# Tuning a minibinder against a bacterial DUF4258 protein

The binder covers a patch of a bacterial DUF4258 domain-containing protein made up of a helix, a short strand and nearby loops. The starting design, a 91-residue minibinder, meets this surface mainly with its first strand and second helix.

Target sequence: MNDIVAIVKKIKNRQYEFSKHAVDQTISRDISVSEVEQAISDNAVIIEDYPNDKYGPSCLILGYTQNGRPLHIQCSYPSRWLIKIITLYQPNPELWLENRVRKSK

Starting binder: NELEVKSSGLRYSVELQFAFKTKEGAEKAKEEVSKLPRKDVKVLLFPPQPAPDDDEMFYQLQVFKSSDDKKELKELVDKVFEIAEEVEAEQ

Computed backbone of the complex, before any changes:
């Protein structure tokens, strides 16, 4: 099964949890749980891979809310009991080309 | 998919989810969260769920709150994580 497809399935089944850091970010950055679920949908893509993350292997997902808001969501791969959402934010266009590729300096 | 429209009048929300290895741990966590002196907190313990790669089961707990006050949400989050971590350490 494709990793993004498996992740989307877990999100649709509500089989995910937030890290404490990610919950704090939802509050401070005004990102709703509904927006997270909209972003991790059939149009979501994995844009970076993090094999040595502190919560184990994880990836960075680019997705868009219903209103077109871009979100970056870092989460674990789907082999866990619940997918762990590790961090989330709206990508800064000064740092990301088309929300997808890190800009060099 | 339910958008924030059904949270009518309340601007912010949190939805916390935790997985526990034992039913006793999950029930303890649910009990401790339910004792918190905070209103309008929904706590749901799911039926046992199969682990993806083996025959092991886990117990998923959900905690939900809406509020117009981010401080209330942050305080709930801090307490619920403290409870969940304590229960996990006891398993």
């Amino acid at each position: 099964m494709n990793d993004i497809v498996a992740i989307v399935k877990k999100i649709k089944n509500r089989q995910y949890e937030f890290s404490k850091h990610a919950v704090d970010q939802t509050i401070s950055r005004d990102i709703s749980v509904s927006e997270v679920e909209q972003a991790i949908s059939d149009n979501a893509v994995i844009i970076e891979d993090y094999p040595n993350d502190k919560y184990g292997p994880s990836c960075l997902i680019l997705g868009y809310t219903q209103n077109g808001r871009p979100l970056h969501i870092q989460c674990s791969y789907p082999s866990r009991w619940l997918i762990k959402i590790i961090t989330l934010y709206q990508p800064n266009p000064e740092l990301w080309l088309e929300n997808r590729v890190r800009k060099s300096k | 998919n339910e958008l924030e429209v059904k949270s009518s009048g309340l601007r912010y929300s949190v939805e916390l989810q935790f997985a526990f290895k034992t039913k006793e741990g999950a029930e303890k966590a649910k009990e401790e969260v339910s004792k918190l002196p905070r209103k309008d907190v929904k706590v749901l313990l799911f039926p046992p769920q199969p682990a993806p790669d083996d025959d092991e089961m886990f117990y998923q707990l959900q905690v939900f709150k809406s509020s117009d006050d981010k401080k209330e949400l942050k305080e709930l989050v801090d307490k619920v994580f403290e409870i969940a971590e304590e229960v996990e350490a006891e398993q």

All structures and outcomes here come from computation, and none has been confirmed by experiment. Each variant is built on, and compared with, the best design so far, called the working design. Residues belong to the binder unless marked as the target's.

## Variant 1

Leu3Ala, Lys70Arg and Phe81Val come out far behind in the prediction, with no reliable binding position. In the working design, Lys70 pairs with target Asp30, and Phe81 lies against target Ser19, Lys20 and Val23. Arginine keeps the charge, but valine cannot cover what a ring does, a plausible cost.

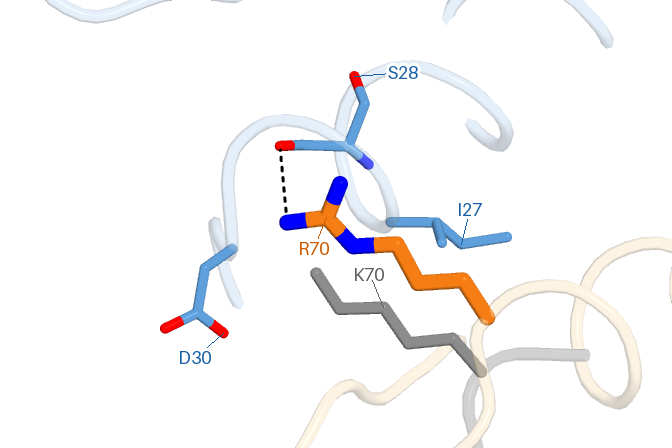
Lys70Arg near target Ile27, Ser28 and Asp30, with the old side chain gray, the new one orange and target residues blue. The close-ups each come from a single predicted structure, whose polar contacts are dashed; the text goes by what most predictions agree on, which may be fewer bonds.

## Variant 2

Lys21Glu, Gln60Asn and Phe81Leu are predicted to weaken binding greatly, leaving the binder's placement uncertain. They reverse a charge beside target Trp81, shorten the side chain that hydrogen-bonds to target Arg14's backbone, and again remove the ring. Any of these could matter.

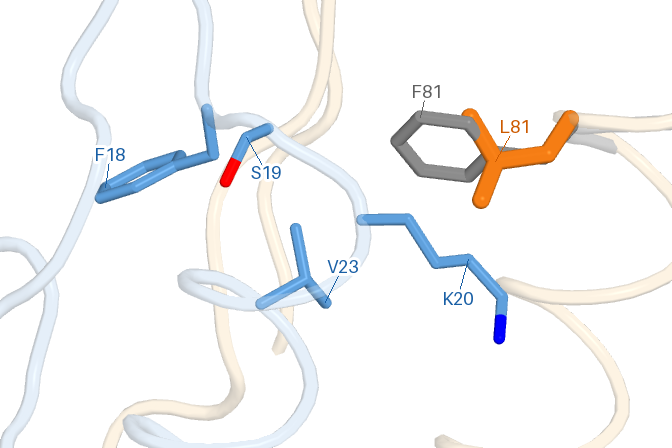
Phe81Leu overlaid on the earlier pose, beside target Phe18, Ser19, Lys20 and Val23.

## Variant 3

With Ala19Val, Pro52Glu and Lys74Leu, the variant comes out far ahead in the prediction, and the binder shifts position. Val19, a good strand former, keeps alanine's contacts with target Trp81 and Leu82 and adds a backbone hydrogen bond to target Glu17. Residue 52 leaves target Arg80 for target Lys9, Asn13 and Gln15.

On the second helix, Leu74 gives up a salt bridge to target Asp24, but escapes the like charge of target Lys20 and reaches hydrophobic target Ile27. Elsewhere, Gln17 and Gln49 gain hydrogen bonds to the target backbone while Glu15 and Lys70 lose salt bridges. The mutations share the credit, and this becomes the working design.

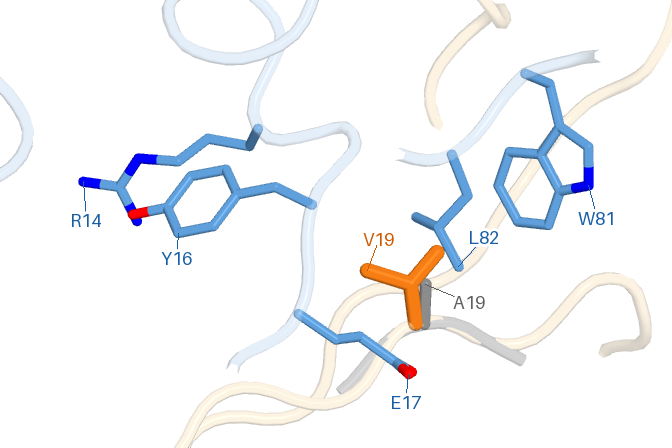
Ala19Val, with the old binder overlaid on the new pose, among target Arg14, Tyr16, Glu17, Trp81 and Leu82.

## Variant 4

Asn1Ala, Val14Phe and Leu73His put the variant far behind in the prediction, without a dependable pose. Asn1 has no lasting contact, but Val14 and Leu73 both touch target Ile27. A bulky ring and a polar one may fit poorly around that hydrophobic side chain.

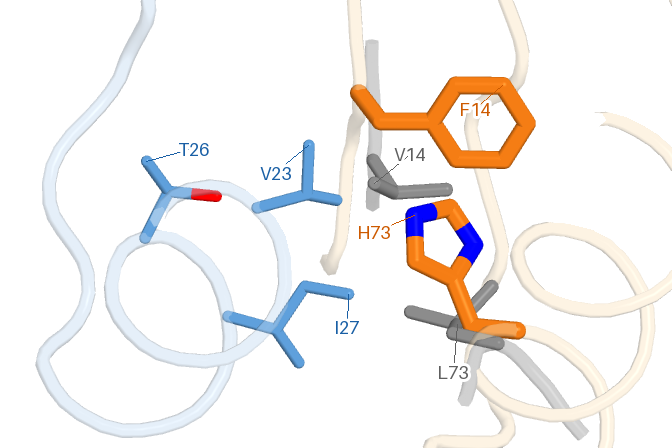
Val14Phe and Leu73His near target Val23, Thr26 and Ile27.

## Variant 5

Phe18Asn, Gln49His and Leu74Lys are predicted to weaken binding sharply. Residue 18 loses its faint contact, His49 drops glutamine's hydrogen bonds to target Asn13, and the restored lysine only grazes target Asp24 and Ile27. Lys70 regains its salt bridge, but Val19's backbone bond disappears, suggesting that the strand contact matters more.

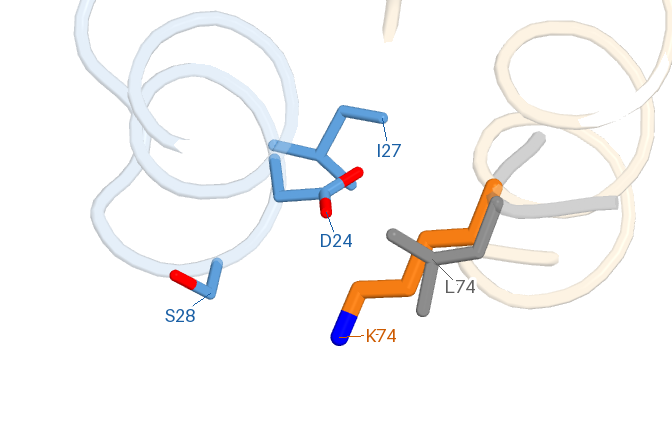
Leu74Lys beside target Asp24, Ile27 and Ser28.

## Variant 6

Glu52Lys, Phe58Tyr and Phe81His come out far behind in the prediction, and the complex is no longer well defined. Lysine would bring a like charge toward target Lys9. The other mutations add polarity to rings that rest against the target, Phe58 on target Arg14, Gln15 and Trp81.

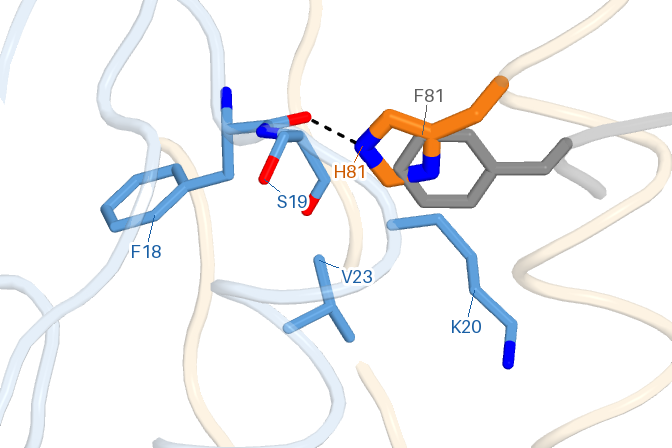
Phe81His near target Phe18, Ser19, Lys20 and Val23.

## Variant 7

Glu15Asp and Asp54Glu are predicted to weaken binding greatly, and no convincing pose emerges. Both preserve charge, and Asp54 only brushes target Trp81. Aspartate may be too short to follow Glu15 to target Val33, and it suits strands poorly, but the contacts hardly explain so large a loss.

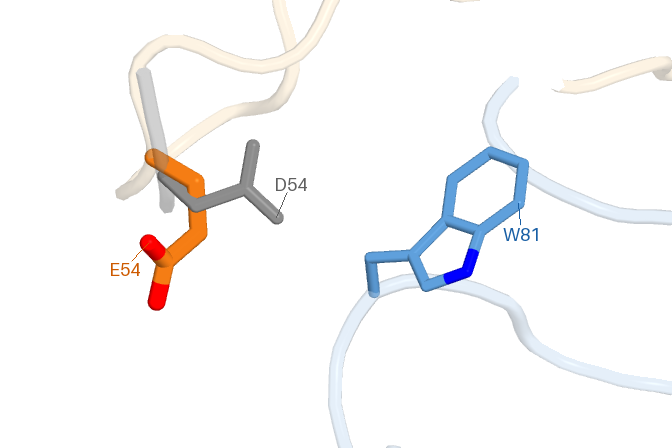
Asp54Glu overlaid on the earlier pose, near target Trp81.

## Variant 8

Lys21Leu, Gln60Asn and Leu73Lys leave the variant far behind in the prediction. The binder moves, residue 21 lets go of target Trp81, and residue 60 leaves target Arg14. Lys73 still touches target Ile27, though its charge is a poor match there, and Glu15 and Leu16 lose their hydrophobic contacts.

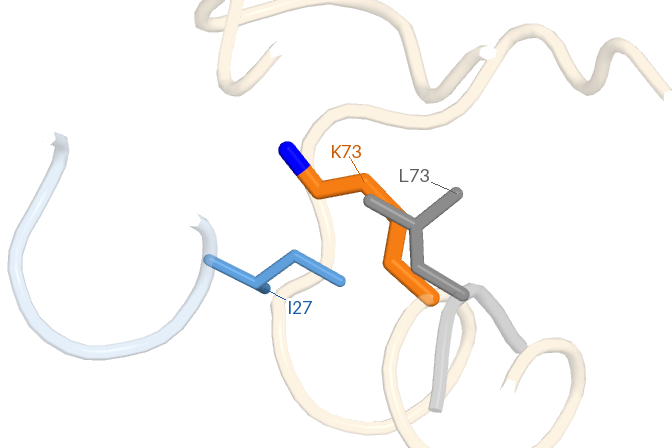
Leu73Lys beside target Ile27.

## Variant 9

For Glu15Leu and Leu73Ile, binding is predicted to weaken steeply, with no trustworthy placement. Leucine looks a natural partner for target Val33, and isoleucine keeps the hydrophobic character beside target Ile27. Shape may matter as well, since isoleucine branches close to the backbone and suits helices less.

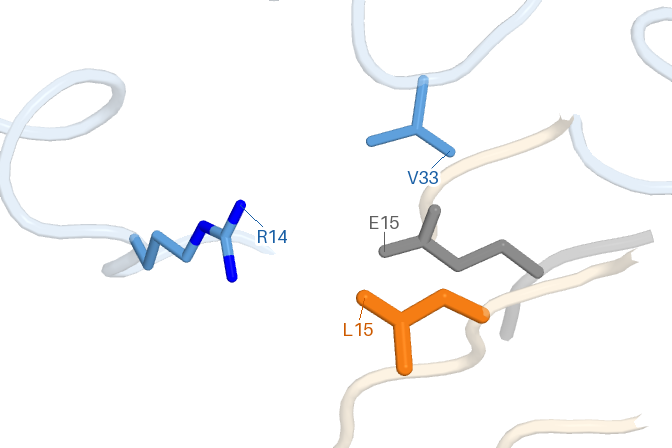
Glu15Leu near target Arg14 and Val33.

## Variant 10

Glu15Phe, Asp53Phe and Gln60Met come out far behind in the prediction. In a shifted pose, Phe15 adds target Arg14, Tyr16 and Phe18 to its contacts. Residue 53 trades a salt bridge with target Lys10 for contact with target Ser79 and Arg80, Met60 leaves target Arg14, and Val19 loses its backbone bond. The added hydrophobic contact apparently cannot replace these polar links.

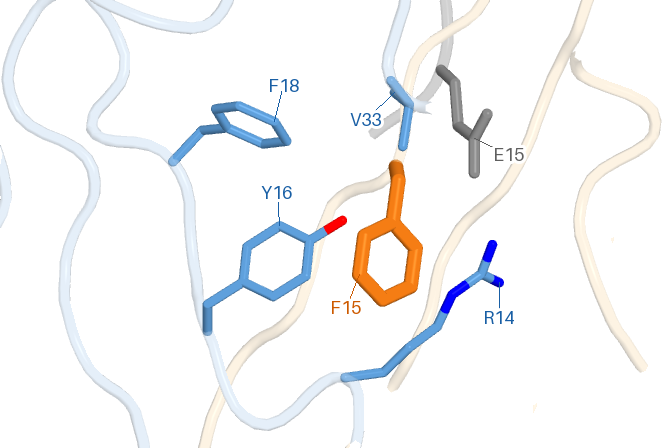
Glu15Phe among target Arg14, Tyr16, Phe18 and Val33.

## Variant 11

Pro50Met, Phe58Val and Leu73Ile are predicted to weaken binding by a wide margin, and the binder finds no settled position. Pro50's backbone hydrogen-bonds to target Asn13, so losing its rigidity could loosen that loop. Valine also covers less of target Arg14 and Trp81 than Phe58 can.

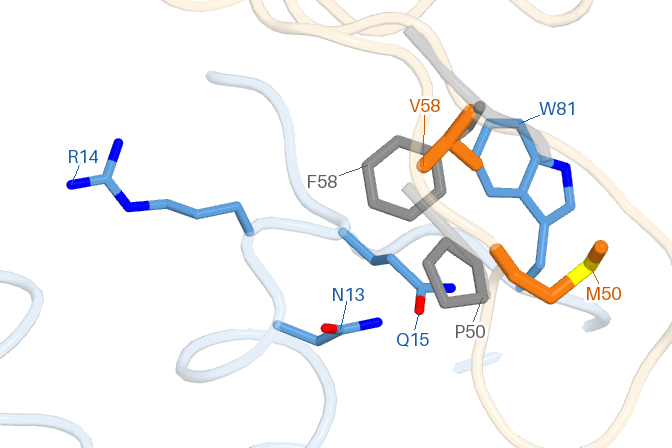
Phe58Val and Pro50Met overlaid on the earlier pose, near target Asn13, Arg14, Gln15 and Trp81.

## Variant 12

The combination of Glu15Trp, Gln49Trp and Lys70Val falls far behind in the prediction, with its docking unresolved. Large rings replace the side chains meeting target Val33 and Asn13 and may crowd them, while valine has less reach toward target Ile27.

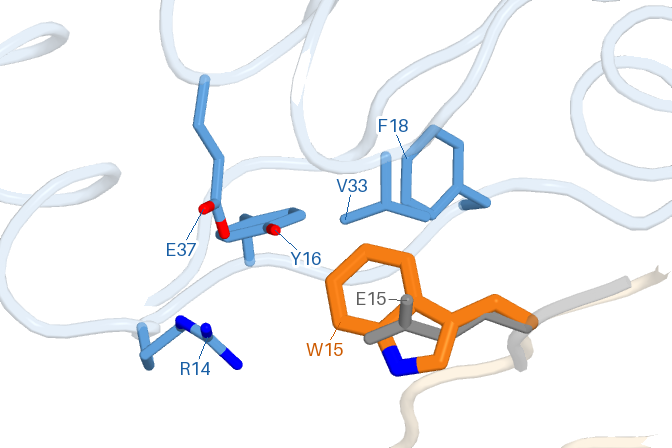
Glu15Trp overlaid on the earlier pose, near target Arg14, Tyr16, Phe18, Val33 and Glu37.

## Variant 13

Lys21Arg and Pro48Val are predicted to strengthen binding. Arginine keeps lysine's contact with target Trp81, and its flat, charged tip may suit the aromatic ring. Val48 just reaches target Asn13, where proline had no lasting contact. Gln17 and Gln49 lose hydrogen bonds to the target backbone, so the contacts explain the gain only partly. Both mutations join the working design.

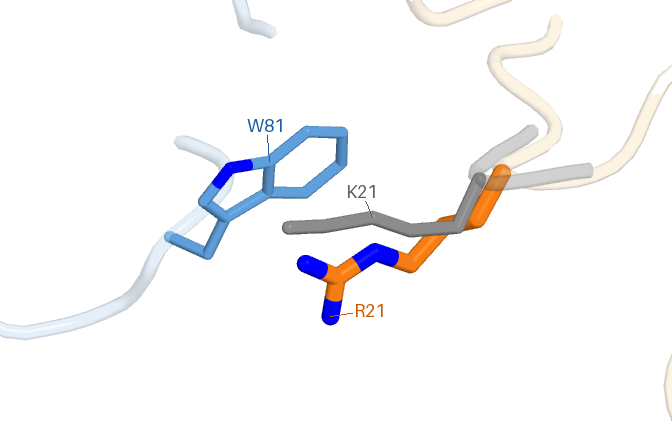
Lys21Arg beside target Trp81.

## Variant 14

Gln60Trp, Lys70Val and Phe81Trp come out far behind in the prediction, giving no credible pose. Gln60 now hydrogen-bonds to target Arg14 through an amide that tryptophan lacks, and Lys70 is again shortened beside target Ile27. At position 81, the larger ring may overfill phenylalanine's site.

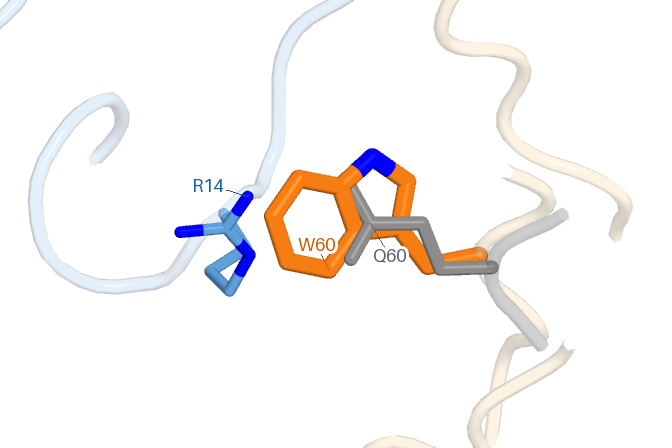
Gln60Trp overlaid on the earlier pose, beside target Arg14.

## Variant 15

Pro47Asn, Gln62Val and Glu88Arg come out ahead in the prediction. Residue 47 stays clear of the target, and residue 62 loses a marginal contact with target Arg14. Arg88 turns a like-charge encounter with target Glu17 into a salt bridge, though it sits near positive target Lys84. That pairing may help, but its effect is not isolated. All three mutations are carried forward.

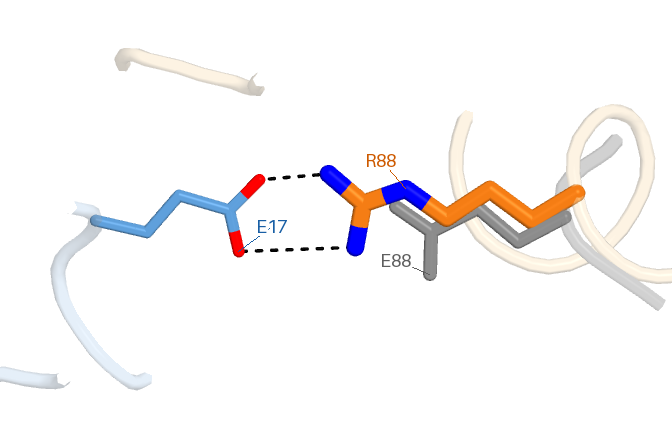
Glu88Arg beside target Glu17.

## Variant 16

Phe18Ile, Lys70Arg and Leu73Tyr are predicted to weaken binding heavily. Residue 18 still skims target Glu17, and Arg70 swaps target Ile27 for a salt bridge with target Asp24. Tyr73 retains target Ile27, but its bulk may disturb the fit: Leu16 loses target Val23, and Phe46 and Val48 lose target Arg14.

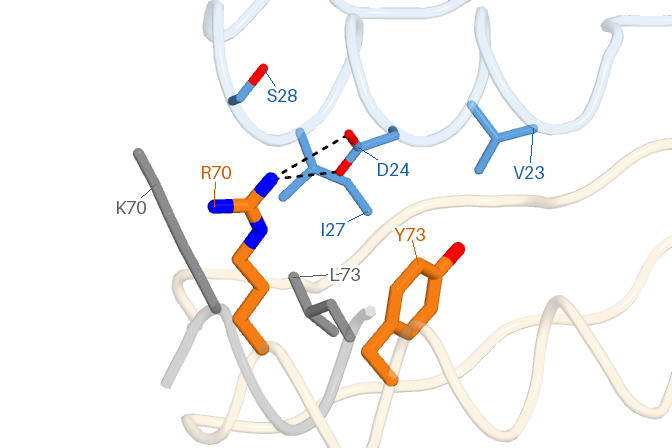
Lys70Arg and Leu73Tyr near target Val23, Asp24, Ile27 and Ser28.

## Variant 17

Leu16Ile, Lys70Met and Leu74Met come out about level in the prediction, so the working design stays. Both methionines keep their predecessors' contacts around target Ile27, and Met70 adds target Ser28. Ile16 loosens against target Val23, and Phe46 leaves target Arg14. Flexible nonpolar chains seem acceptable at 70 and 74.

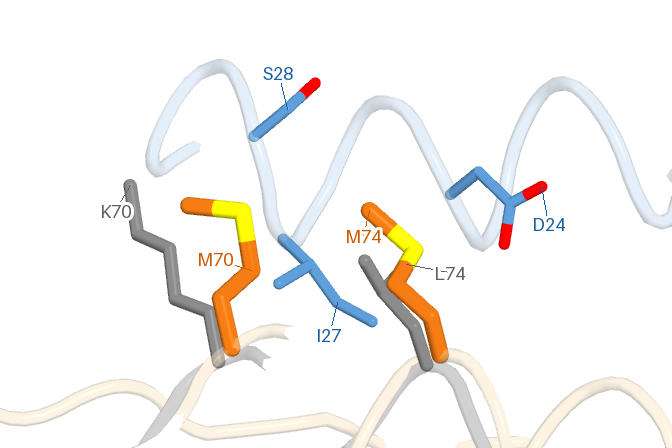
Leu74Met and Lys70Met near target Asp24, Ile27 and Ser28.

## Variant 18

Asp78Ser and Arg88Asp leave predicted binding essentially unchanged, and neither is kept. Their salt bridges to target Lys20 and Glu17 vanish, while Lys70 gains one with target Asp30. Either this compensates or the lost pairs contribute little, which cautions against crediting Arg88 for variant 15.

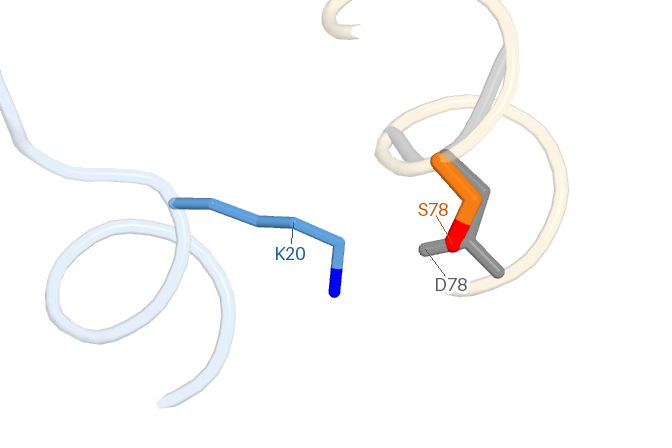
Asp78Ser beside target Lys20.

## Variant 19

Glu15Arg, Lys70Tyr and Phe81Ile finish far behind in the prediction, with the binding position in doubt. They reverse the charge beside target Val33, put a rigid ring by target Ile27 and remove the ring lying against target Lys20 and Val23. Their separate costs cannot be told apart.

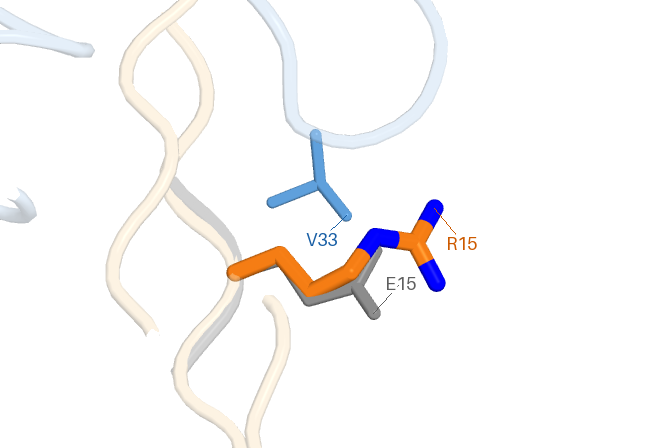
Glu15Arg overlaid on the earlier pose, near target Val33.

## What the target wants

The best design is variant 15, which has a confidently modelled interface and comes out far ahead of the start in the prediction. It carries Ala19Val, Lys21Arg, Pro47Asn, Pro48Val, Pro52Glu, Gln62Val, Lys74Leu and Glu88Arg.

Final binder: NELEVKSSGLRYSVELQFVFRTKEGAEKAKEEVSKLPRKDVKVLLFNVQPAEDDDEMFYQLVVFKSSDDKKELLELVDKVFEIAEEVRAEQ

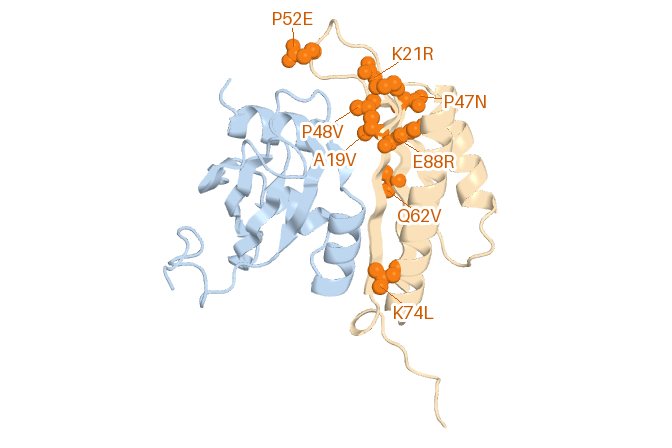
The final complex, with the target pale blue, the binder pale orange and side chains that differ from the start as orange spheres.

The predictions favor nonpolar cover for the target helix: Val14, Leu73 and leucine or methionine at 74 around target Ile27, with Leu16, Val77 and Phe81 over target Val23. Position 70 accepts a long, flexible lysine or methionine.

Along the target strand and loops, they favor Val19 with its backbone bond to target Glu17, Arg21 and Phe58 against target Trp81, and Gln60's amide at target Arg14. Glu52 complements target Lys9, while the salt bridges at 78 and 88 look negotiable.

The predictions argue against replacing Glu15, Phe58, Gln60, Leu73 or Phe81, even conservatively, and against crowding target Ile27 with rings. Every variant that did so falls far behind, although each carried other mutations too, so the case for any single position remains an inference.